Client: The target is an SH3 domain-containing protein from Kribbella, possibly just one domain of it.

Target sequence: MSRLVNIGRVVAGTALAASSLAVINVSSAHAIDCSQSFPDNSPNSVLIAKPDSAYHTGPGAACAVKDHRSGQANILCYKFNEFGHRWFYARDLSTPNLTGWIWEGNTEGIAGVQPRRCGA

Starting minibinder: QSRKERIMAEMRELLELIAKLQVKMDKAGGNAPTHLKNDFEEAMDEFLDVFKHLEPEDFEELVEMIIKIFKERGVSDEFIEKFLKVVRKEANA

Backbone model:
């Protein structure tokens, strides 16, 4: 949640954007599906996230950020998005656990069993 | 929907994100949190890779979109000039 909740209320508000559901269909113009999830089969595949790395709702930087995490995560599967970027669907091991999509460039390496492609 | 339309839409989303992150980092005055820098780097890297799929004849349309979005979101002229320099360099590589 942005800082707008605390101070930006006075900024001027704002609006009734809630009434614009009719423009939602524009999202079909996106190349990347930002709402993908896959089963957690408890694999022995691990990545190390760089400090404060984003975990997203889907395999693209423009997909919403769920949270930022550091360190070890179990890799549940991987996928290449339409533009050739590898993304890991991973469960961060800190408390509380978080599952989401992390970009390969935000990882320092992979250990354990080689991860499988999502849907394979 | 055409391949060009998907490429331009993704770049538009990434440019909106890049602009938002840059404005936040500018307000932080050199003390930007690590997650902002990481998110910016991630968004920039993906933008440049999506850009590689763009046909040369669509480049000027992209430039117009960059300027429009960045100005609307309050990105500094200095950053806009640097960003366009990077994009033009990538277009010629």
């Amino acid at each position: 949640m942005s800082r707008l909740v605390n101070i930006g209320r006075v900024v001027a508000g704002t609006a009734l954007a809630a009434s614009s559901l009719a423009v939602i269909n524009v999202s079909s113009a996106h190349a990347i599906d930002c709402s993908q999830s896959f089963p957690d089969n408890s694999p022995n595949s691990v990545l190390i996230a760089k400090p404060d790395s984003a975990y997203h709702t889907g395999p693209g930087a423009a997909c919403a950020v769920k949270d930022h995490r550091s360190g070890q995560a179990n890799i549940l599967c991987y996928k290449f998005n339409e533009f050739g970027h590898r993304w890991f669907y991973a469960r961060d091991l800190s408390t509380p656990n978080l599952t989401g999509w992390i970009w390969e460039g935000n990882t320092e390496g992979i250990a354990g069993v080689q991860p499988r492609r999502c849907g394979a | 929907q055409s391949r060009k339309e998907r490429i331009m839409a993704e770049m538009r989303e990434l440019l909106e994100l890049i602009a938002k992150l840059q404005v936040k980092m500018d307000k932080a005055g050199g003390n930007a949190p690590t997650h902002l820098k990481n998110d910016f780097e991630e968004a920039m890297d993906e933008f440049l890779d999506v850009f590689k799929h763009l046909e040369p004849e669509d480049f000027e349309e992209l430039v117009e979109m960059i300027i429009k979005i960045f100005k609307e979101r309050g990105v500094s002229d200095e950053f806009i000039e640097k960003f366009l320099k990077v994009v033009r360099k990538e277009a010629n590589a």

Consultant: Every structure and every effect on binding here is a computed prediction, not a measurement.

Client: With the starting binder as the reference, what about leucine in place of Glu10 and phenylalanine in place of Leu14?

Consultant: In helix 1, Glu10 rests on target Phe83, and Leu14 on target Ala61 and Ala62. Predicted binding is greatly reduced. No reliable pose emerges, and this variant cannot separate the two substitutions.

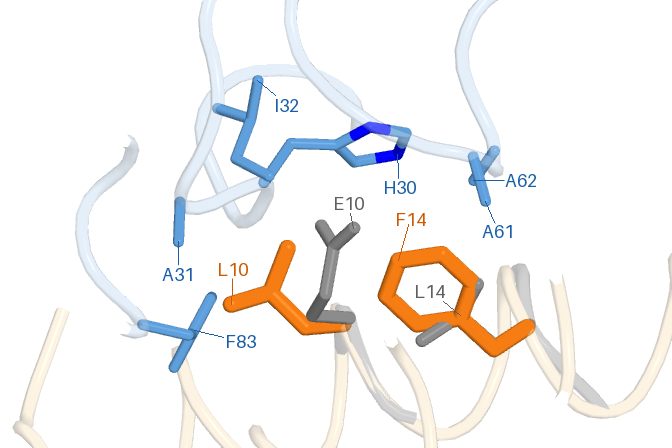
Leucine 10 and phenylalanine 14 overlaid on the reference pose near target Phe83 and Ala61, with old side chains gray, new ones orange and target residues blue. Each close-up shows one of several predicted models, with close polar atoms joined by dashes; the discussion ignores those that don't recur across predictions.

Client: And tyrosine in place of Glu42?

Consultant: This helix 2 glutamate hydrogen-bonds to target His56 and Asn106 and touches Ala61 and Trp103. The variant ranks far lower, with no dependable placement. The ring may be too bulky for that partly polar site.

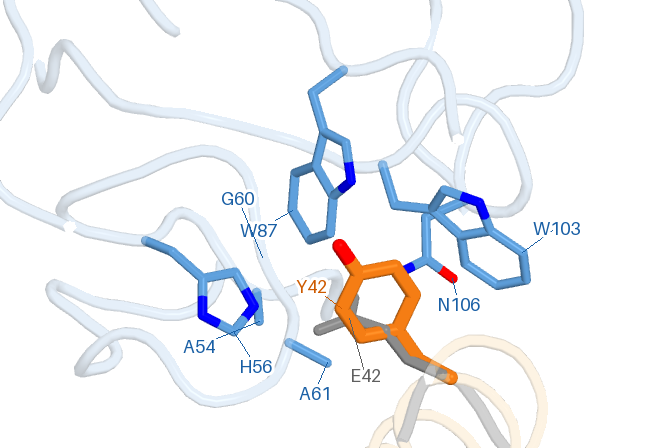
Tyrosine in place of Glu42, overlaid near target His56, Trp103 and Asn106.

Client: What does phenylalanine in place of Leu14 do alone?

Consultant: Replacing the leucine that meets target Ala61 and Ala62 makes binding far less likely, by the model. The pose is uncertain, perhaps because the ring lacks room. This substitution could account for the first variant's result.

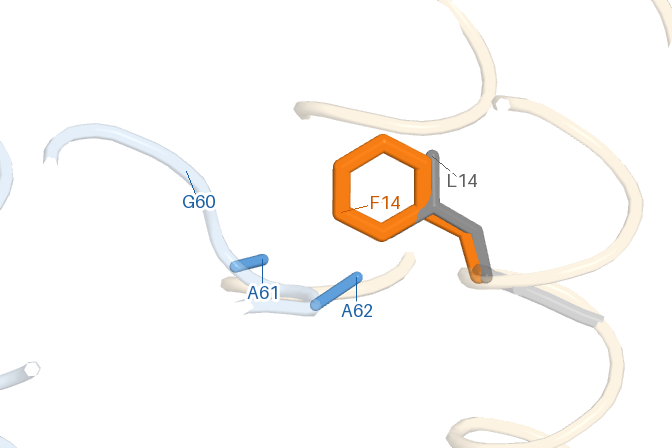
Phenylalanine in place of Leu14, overlaid near target Ala61 and Ala62.

Client: How about aspartate in place of Glu46?

Consultant: From helix 2, Glu46 lies against target Gly60, Ala61 and His85, hydrogen-bonding to His85 and the Ala61 backbone. The variant ranks lower. Aspartate keeps those bonds but packs only against Ala61, and binder Thr34 leaves target Asp52. Its shorter reach may pull the binder out of position.

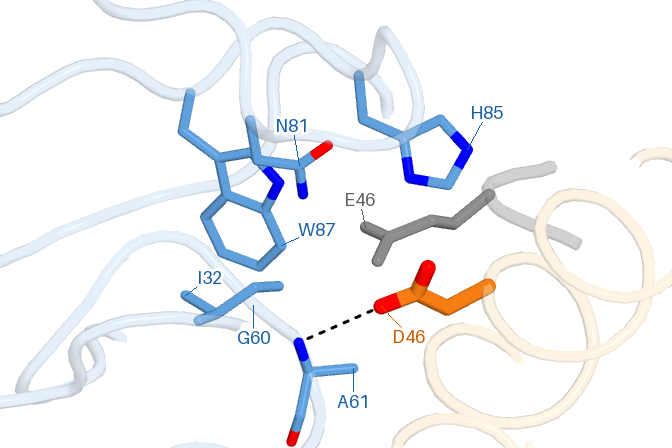
Aspartate in place of Glu46, beside target Ala61 and His85.

Client: Aspartate in place of Ala43?

Consultant: That helix 2 alanine only grazes target Ala61. Predicted binding drops sharply, and no convincing complex forms. A carboxylate there probably loses water without gaining a partner.

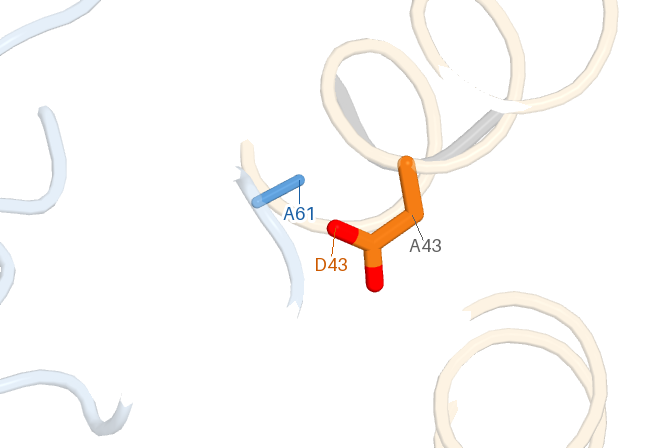
Aspartate in place of Ala43, overlaid near target Ala61.

Client: What about alanine in place of Glu13, with proline in place of Glu55?

Consultant: Glu13, in helix 1, touches target His30, while Glu55 sits in a loop without lasting target contact. The pair outperforms the reference in silico and replaces it. Ala13 still meets His30, and Pro55 stays clear. In the shifted pose, binder Glu10 bonds to the target's Ile32 backbone, while binder Ala9 leaves target Ala29. A closer fit or a stiffer loop might help, but neither substitution is isolated.

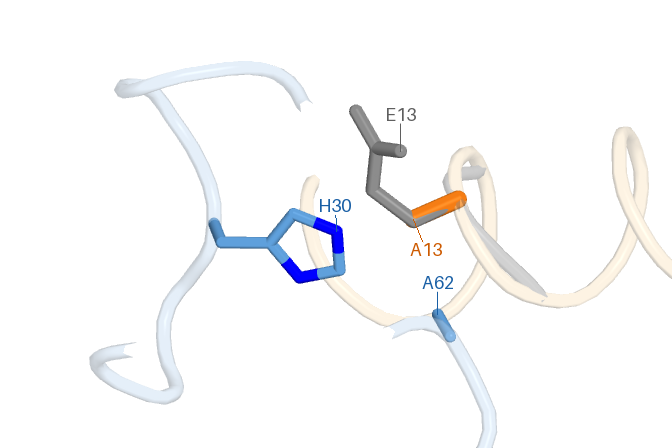
Alanine in place of Glu13 near target His30, with the old binder overlaid.

Client: And glutamate in place of Lys82?

Consultant: Lys82, in helix 4, leans on target Val10. Predicted binding is essentially unchanged, so the reference stays. The glutamate has no stable target contact, suggesting that the lysine's contributes little.

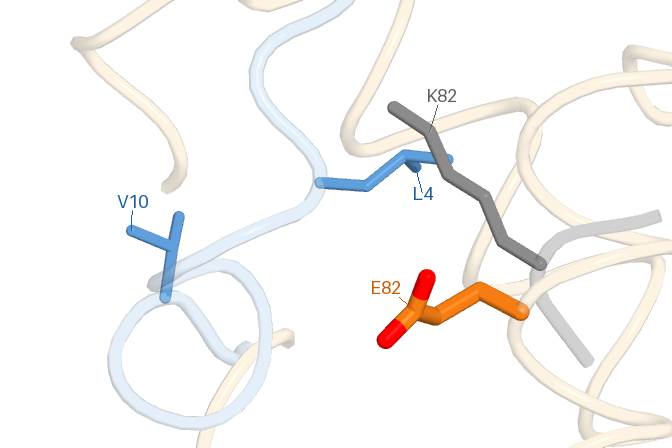
Glutamate in place of Lys82, with target Leu4 and Val10.

Client: Alanine in place of Glu10, plus histidine in place of Gln22?

Consultant: Glu10 now bonds to the backbone of target Ala31 and Ile32 and touches Ile32 and Phe83. Gln22, also in helix 1, has no regular target partner. This variant underperforms in silico. Ala10 retains only Phe83, His22 brushes target Arg9, and binder Arg6 and Ala13 lose packing. The missing backbone bonds are a plausible cause, though His22 may contribute.

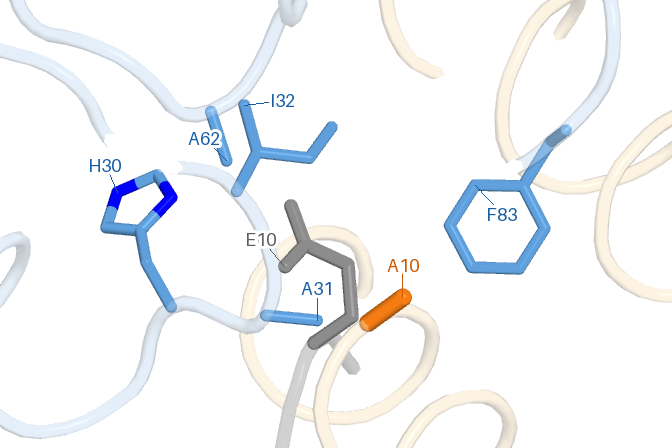
Alanine in place of Glu10, near target Ala31, Ile32 and Phe83.

Client: What happens with glutamine in place of His53?

Consultant: His53, in helix 2, sits against target Phe83. Predicted binding is improved, and this becomes the reference. Glutamine keeps the packing and hydrogen-bonds to the Phe83 backbone, which its flexible amide probably reaches more easily. Binder Glu46 slips off target Gly60.

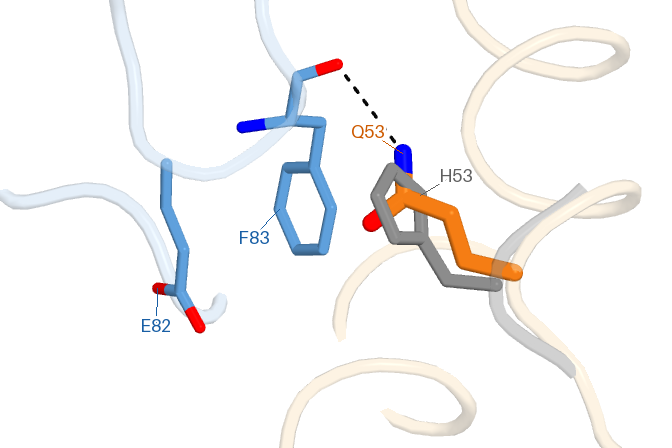
Glutamine in place of His53, beside target Glu82 and Phe83.

Client: Lysine in place of Glu41?

Consultant: Glu41 is in helix 2 but does not engage the target. The variant ranks about level and is not kept. Lysine finds no partner either, which likely explains why the charge reversal is tolerated.

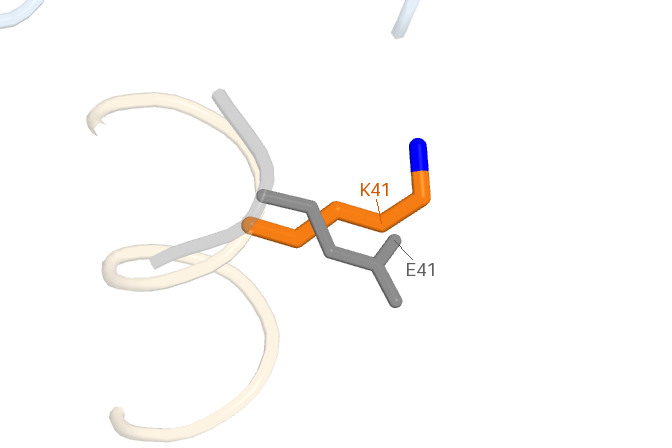
Lysine in place of Glu41, with no target residue close enough to draw.

Client: And aspartate in place of Glu42?

Consultant: Glu42 bonds to target His56 and Asn106 and lies against Ala61 and Trp103. Predicted binding holds steady, and glutamate stays. Aspartate keeps Asn106 and Trp103, while the backbone of binder His35 gains a bond to target Asp52, possibly offsetting the lost contacts.

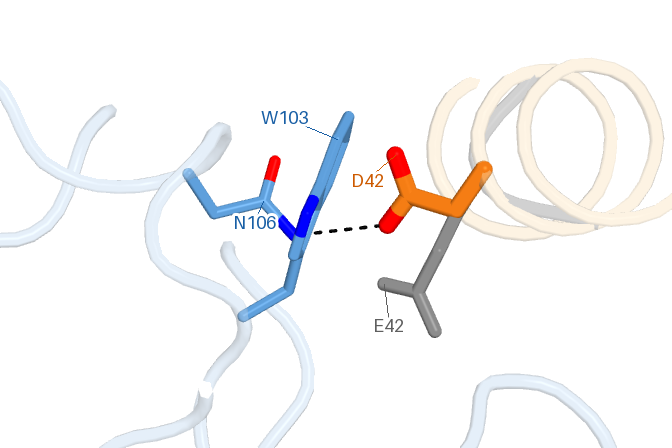
Aspartate in place of Glu42 near target Trp103 and Asn106, with the old binder overlaid.

Client: How does leucine in place of Asp39 fare?

Consultant: Asp39, in helix 2, touches and hydrogen-bonds to target His68. The variant ranks far lower and cannot be placed with confidence. Leucine's side chain cannot make that bond, the likely reason.

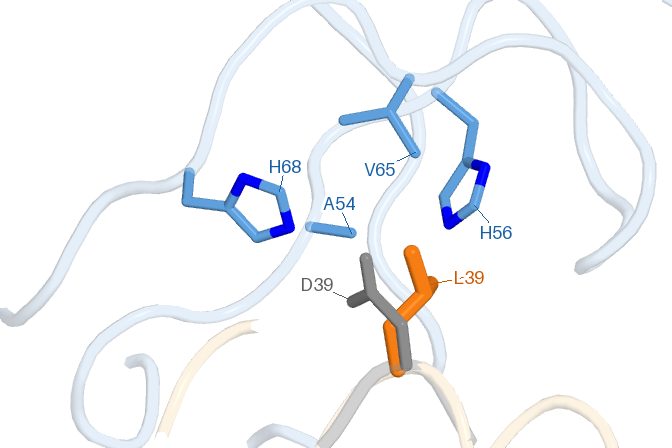
Leucine in place of Asp39, overlaid near target His56 and His68.

Client: Phenylalanine in place of Glu10?

Consultant: That removes the glutamate bonded to the target backbone at Ala31 and Ile32. By the model, binding is much less likely. The ring still meets target Ile32 and Phe83, but binder Arg6 also loses its bond to Ala31. Aromatic packing apparently cannot replace the polar contacts in this setting.

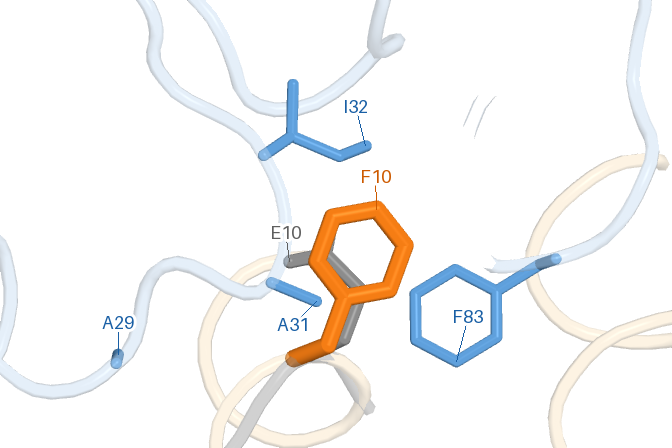
Phenylalanine in place of Glu10 near target Ile32 and Phe83, with the old binder overlaid.

Client: What about leucine in place of Ala13 and tyrosine in place of Glu46?

Consultant: Ala13 touches target His30. Glu46 now bonds to target Asn81 and the Ala61 backbone and rests on His85. Predicted binding is reduced. Leu13 moves to target Ala62, while Tyr46 reaches target Trp87 and Trp103 and bonds to Asn81 and His85. However, binder Arg6 and Glu10 lose their bonds to target Ala31, so bulk at either position may displace helix 1.

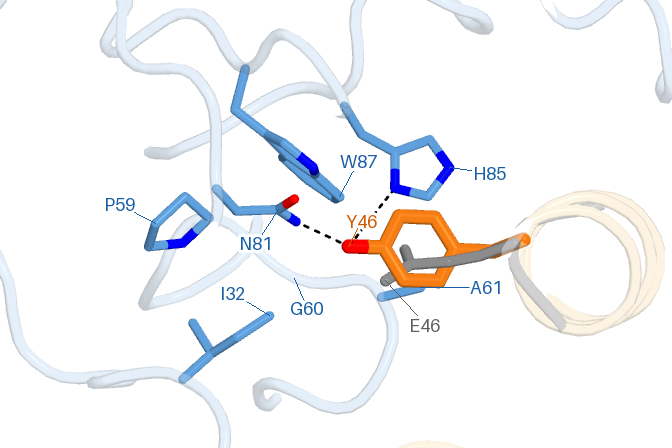
Tyrosine in place of Glu46 near target Asn81, His85 and Trp87, with the old binder overlaid.

Client: Tryptophan in place of Arg3, with methionine in place of Val50?

Consultant: Arg3, in helix 1, forms a salt bridge with target Glu82, and Val50, in helix 2, touches target Phe83. The ranking barely moves, so neither is kept. Trp3 has no lasting contact, and Met50 holds Phe83, which gains binder Ile7 but loses Gln53. With new contacts at target His30 and Leu4, gains and losses may cancel.

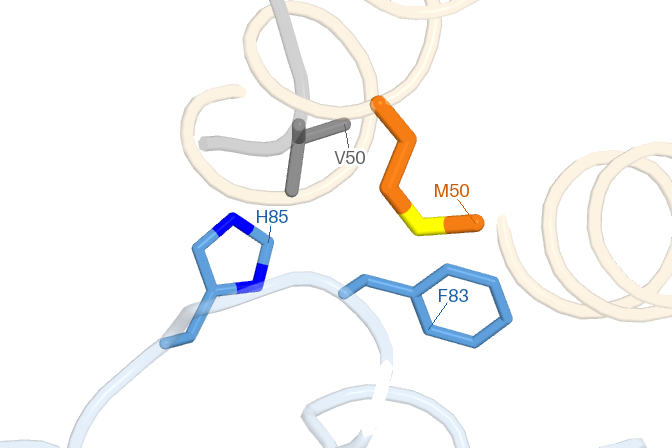
Methionine in place of Val50, beside target Phe83 and His85.

Client: And phenylalanine in place of Glu42?

Consultant: The glutamate's hydrogen bonds go to target His56 and Asn106. This variant underperforms badly in silico. The ring packs against target Ala61, Trp87 and Trp103 without those bonds, and binder Arg6 and Glu10 lose theirs to target Ala31. As with tyrosine, a ring seems a poor replacement for the acid.

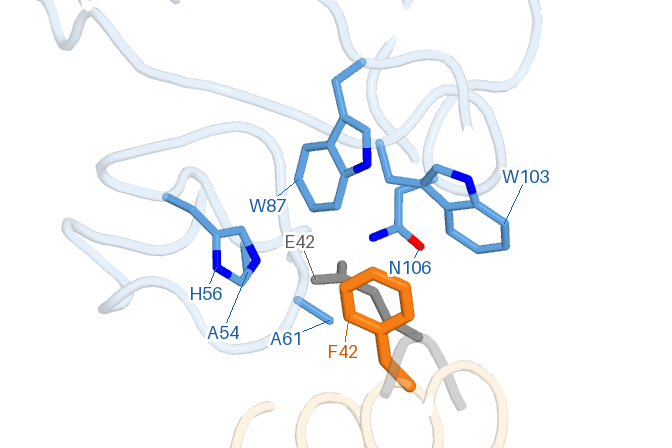
Phenylalanine in place of Glu42, among target His56, Trp87 and Trp103.

Client: Aspartate in place of both Leu17 and Glu42?

Consultant: Leu17, in helix 1, skims target Ala61 and Ala62, while Glu42 links to target His56 and Asn106. Predicted binding falls steeply. The binder adopts a different pose, with Asp17 disengaged and Asp42 touching target Trp103 and forming a salt bridge with Lys50. Since Asp42 alone is neutral, suspicion falls on the charge at 17, alone or in combination.

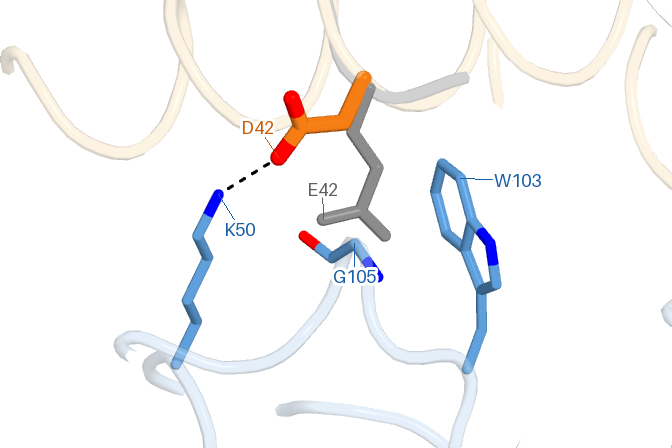
Aspartate in place of Glu42 near target Lys50 and Trp103, with the old binder overlaid.

Client: Arginine in place of Glu42, with lysine in place of Val50?

Consultant: These replace the acid at target His56 and Asn106 and the nonpolar contact with target Phe83. The variant ranks far lower, with no trustworthy pose. Long, positive side chains may suit neither site, but their effects cannot be separated.

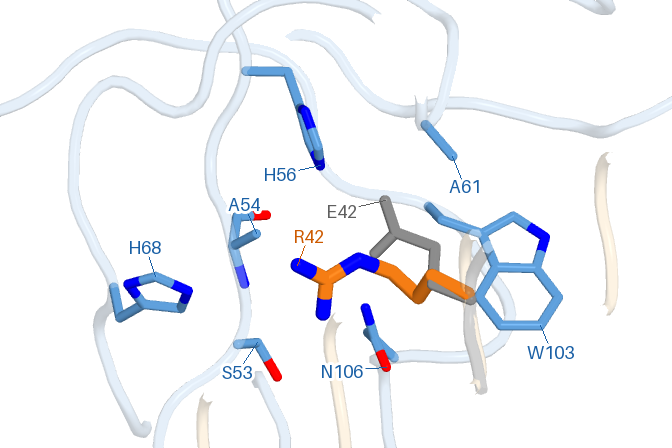
Arginine in place of Glu42, overlaid near target His56 and Asn106.

Client: What about isoleucine in place of Glu46?

Consultant: Glu46 bonds to target Asn81 and the Ala61 backbone and touches His85. The variant ranks higher and becomes the reference. Isoleucine gives up those contacts to nestle against target Trp87 and Trp103. Binder His35 gains a backbone bond to target Asp52, while binder Glu10 loses its bonds to the target backbone. A compact hydrophobic group probably suits the tryptophans without the cost of burying a charge.

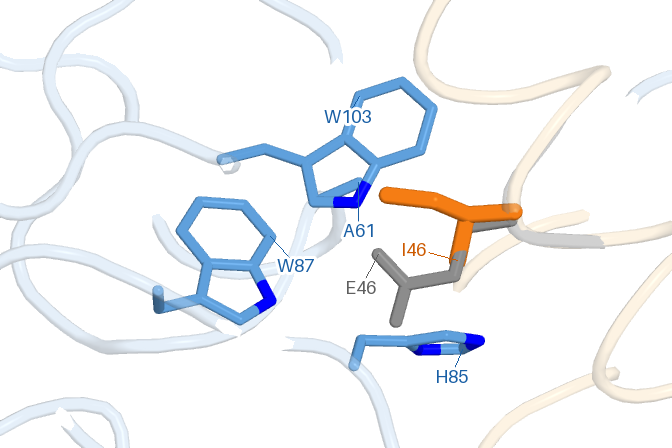
Isoleucine in place of Glu46 near target Trp87 and Trp103, with the old binder overlaid.

Client: Which design is best overall?

Consultant: The one carrying Ala13, Ile46, Gln53 and Pro55. It ranks far above the start, and its predicted interface is confident.

Final sequence: QSRKERIMAEMRALLELIAKLQVKMDKAGGNAPTHLKNDFEEAMDIFLDVFKQLPPEDFEELVEMIIKIFKERGVSDEFIEKFLKVVRKEANA

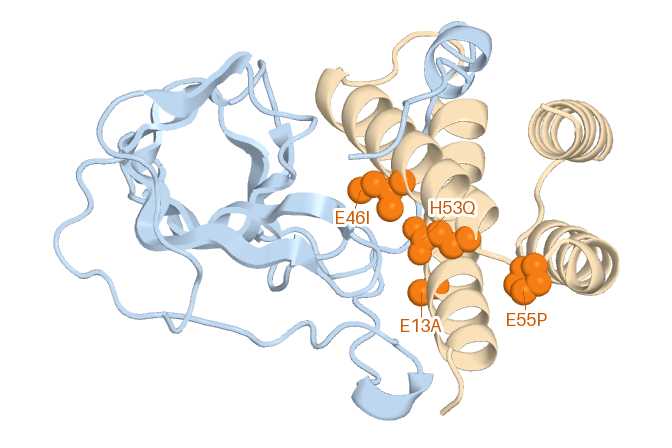
The final complex, with the target pale blue, the binder pale orange and side chains that differ from the start as orange spheres.

Client: So what does this target want from a binder?

Consultant: The predictions favor a helix 2 that combines polar anchors with compact packing. That means aspartate at 39 for target His68, either acid at 42 for target Asn106, isoleucine at 46 for target Trp87 and Trp103, and glutamine at 53 for the target's Phe83 backbone. Valine at 50, or perhaps methionine, supplies nonpolar contact with that phenylalanine.

In helix 1, they favor keeping Glu10, Leu14 and probably Leu17, while alanine at 13 is supported only together with Pro55. The final model also has backbone bonds from binder Lys24, Met25, Ala28 and Gly29 to target Leu16 and Ala17, though no variant tests them.

The predictions argue against aromatic rings at 10, 14 and 42, leucine at 39, and aspartate at 43, 46 and probably 17. Reversing the binder's charge at 41 or 82 brings no predicted gain.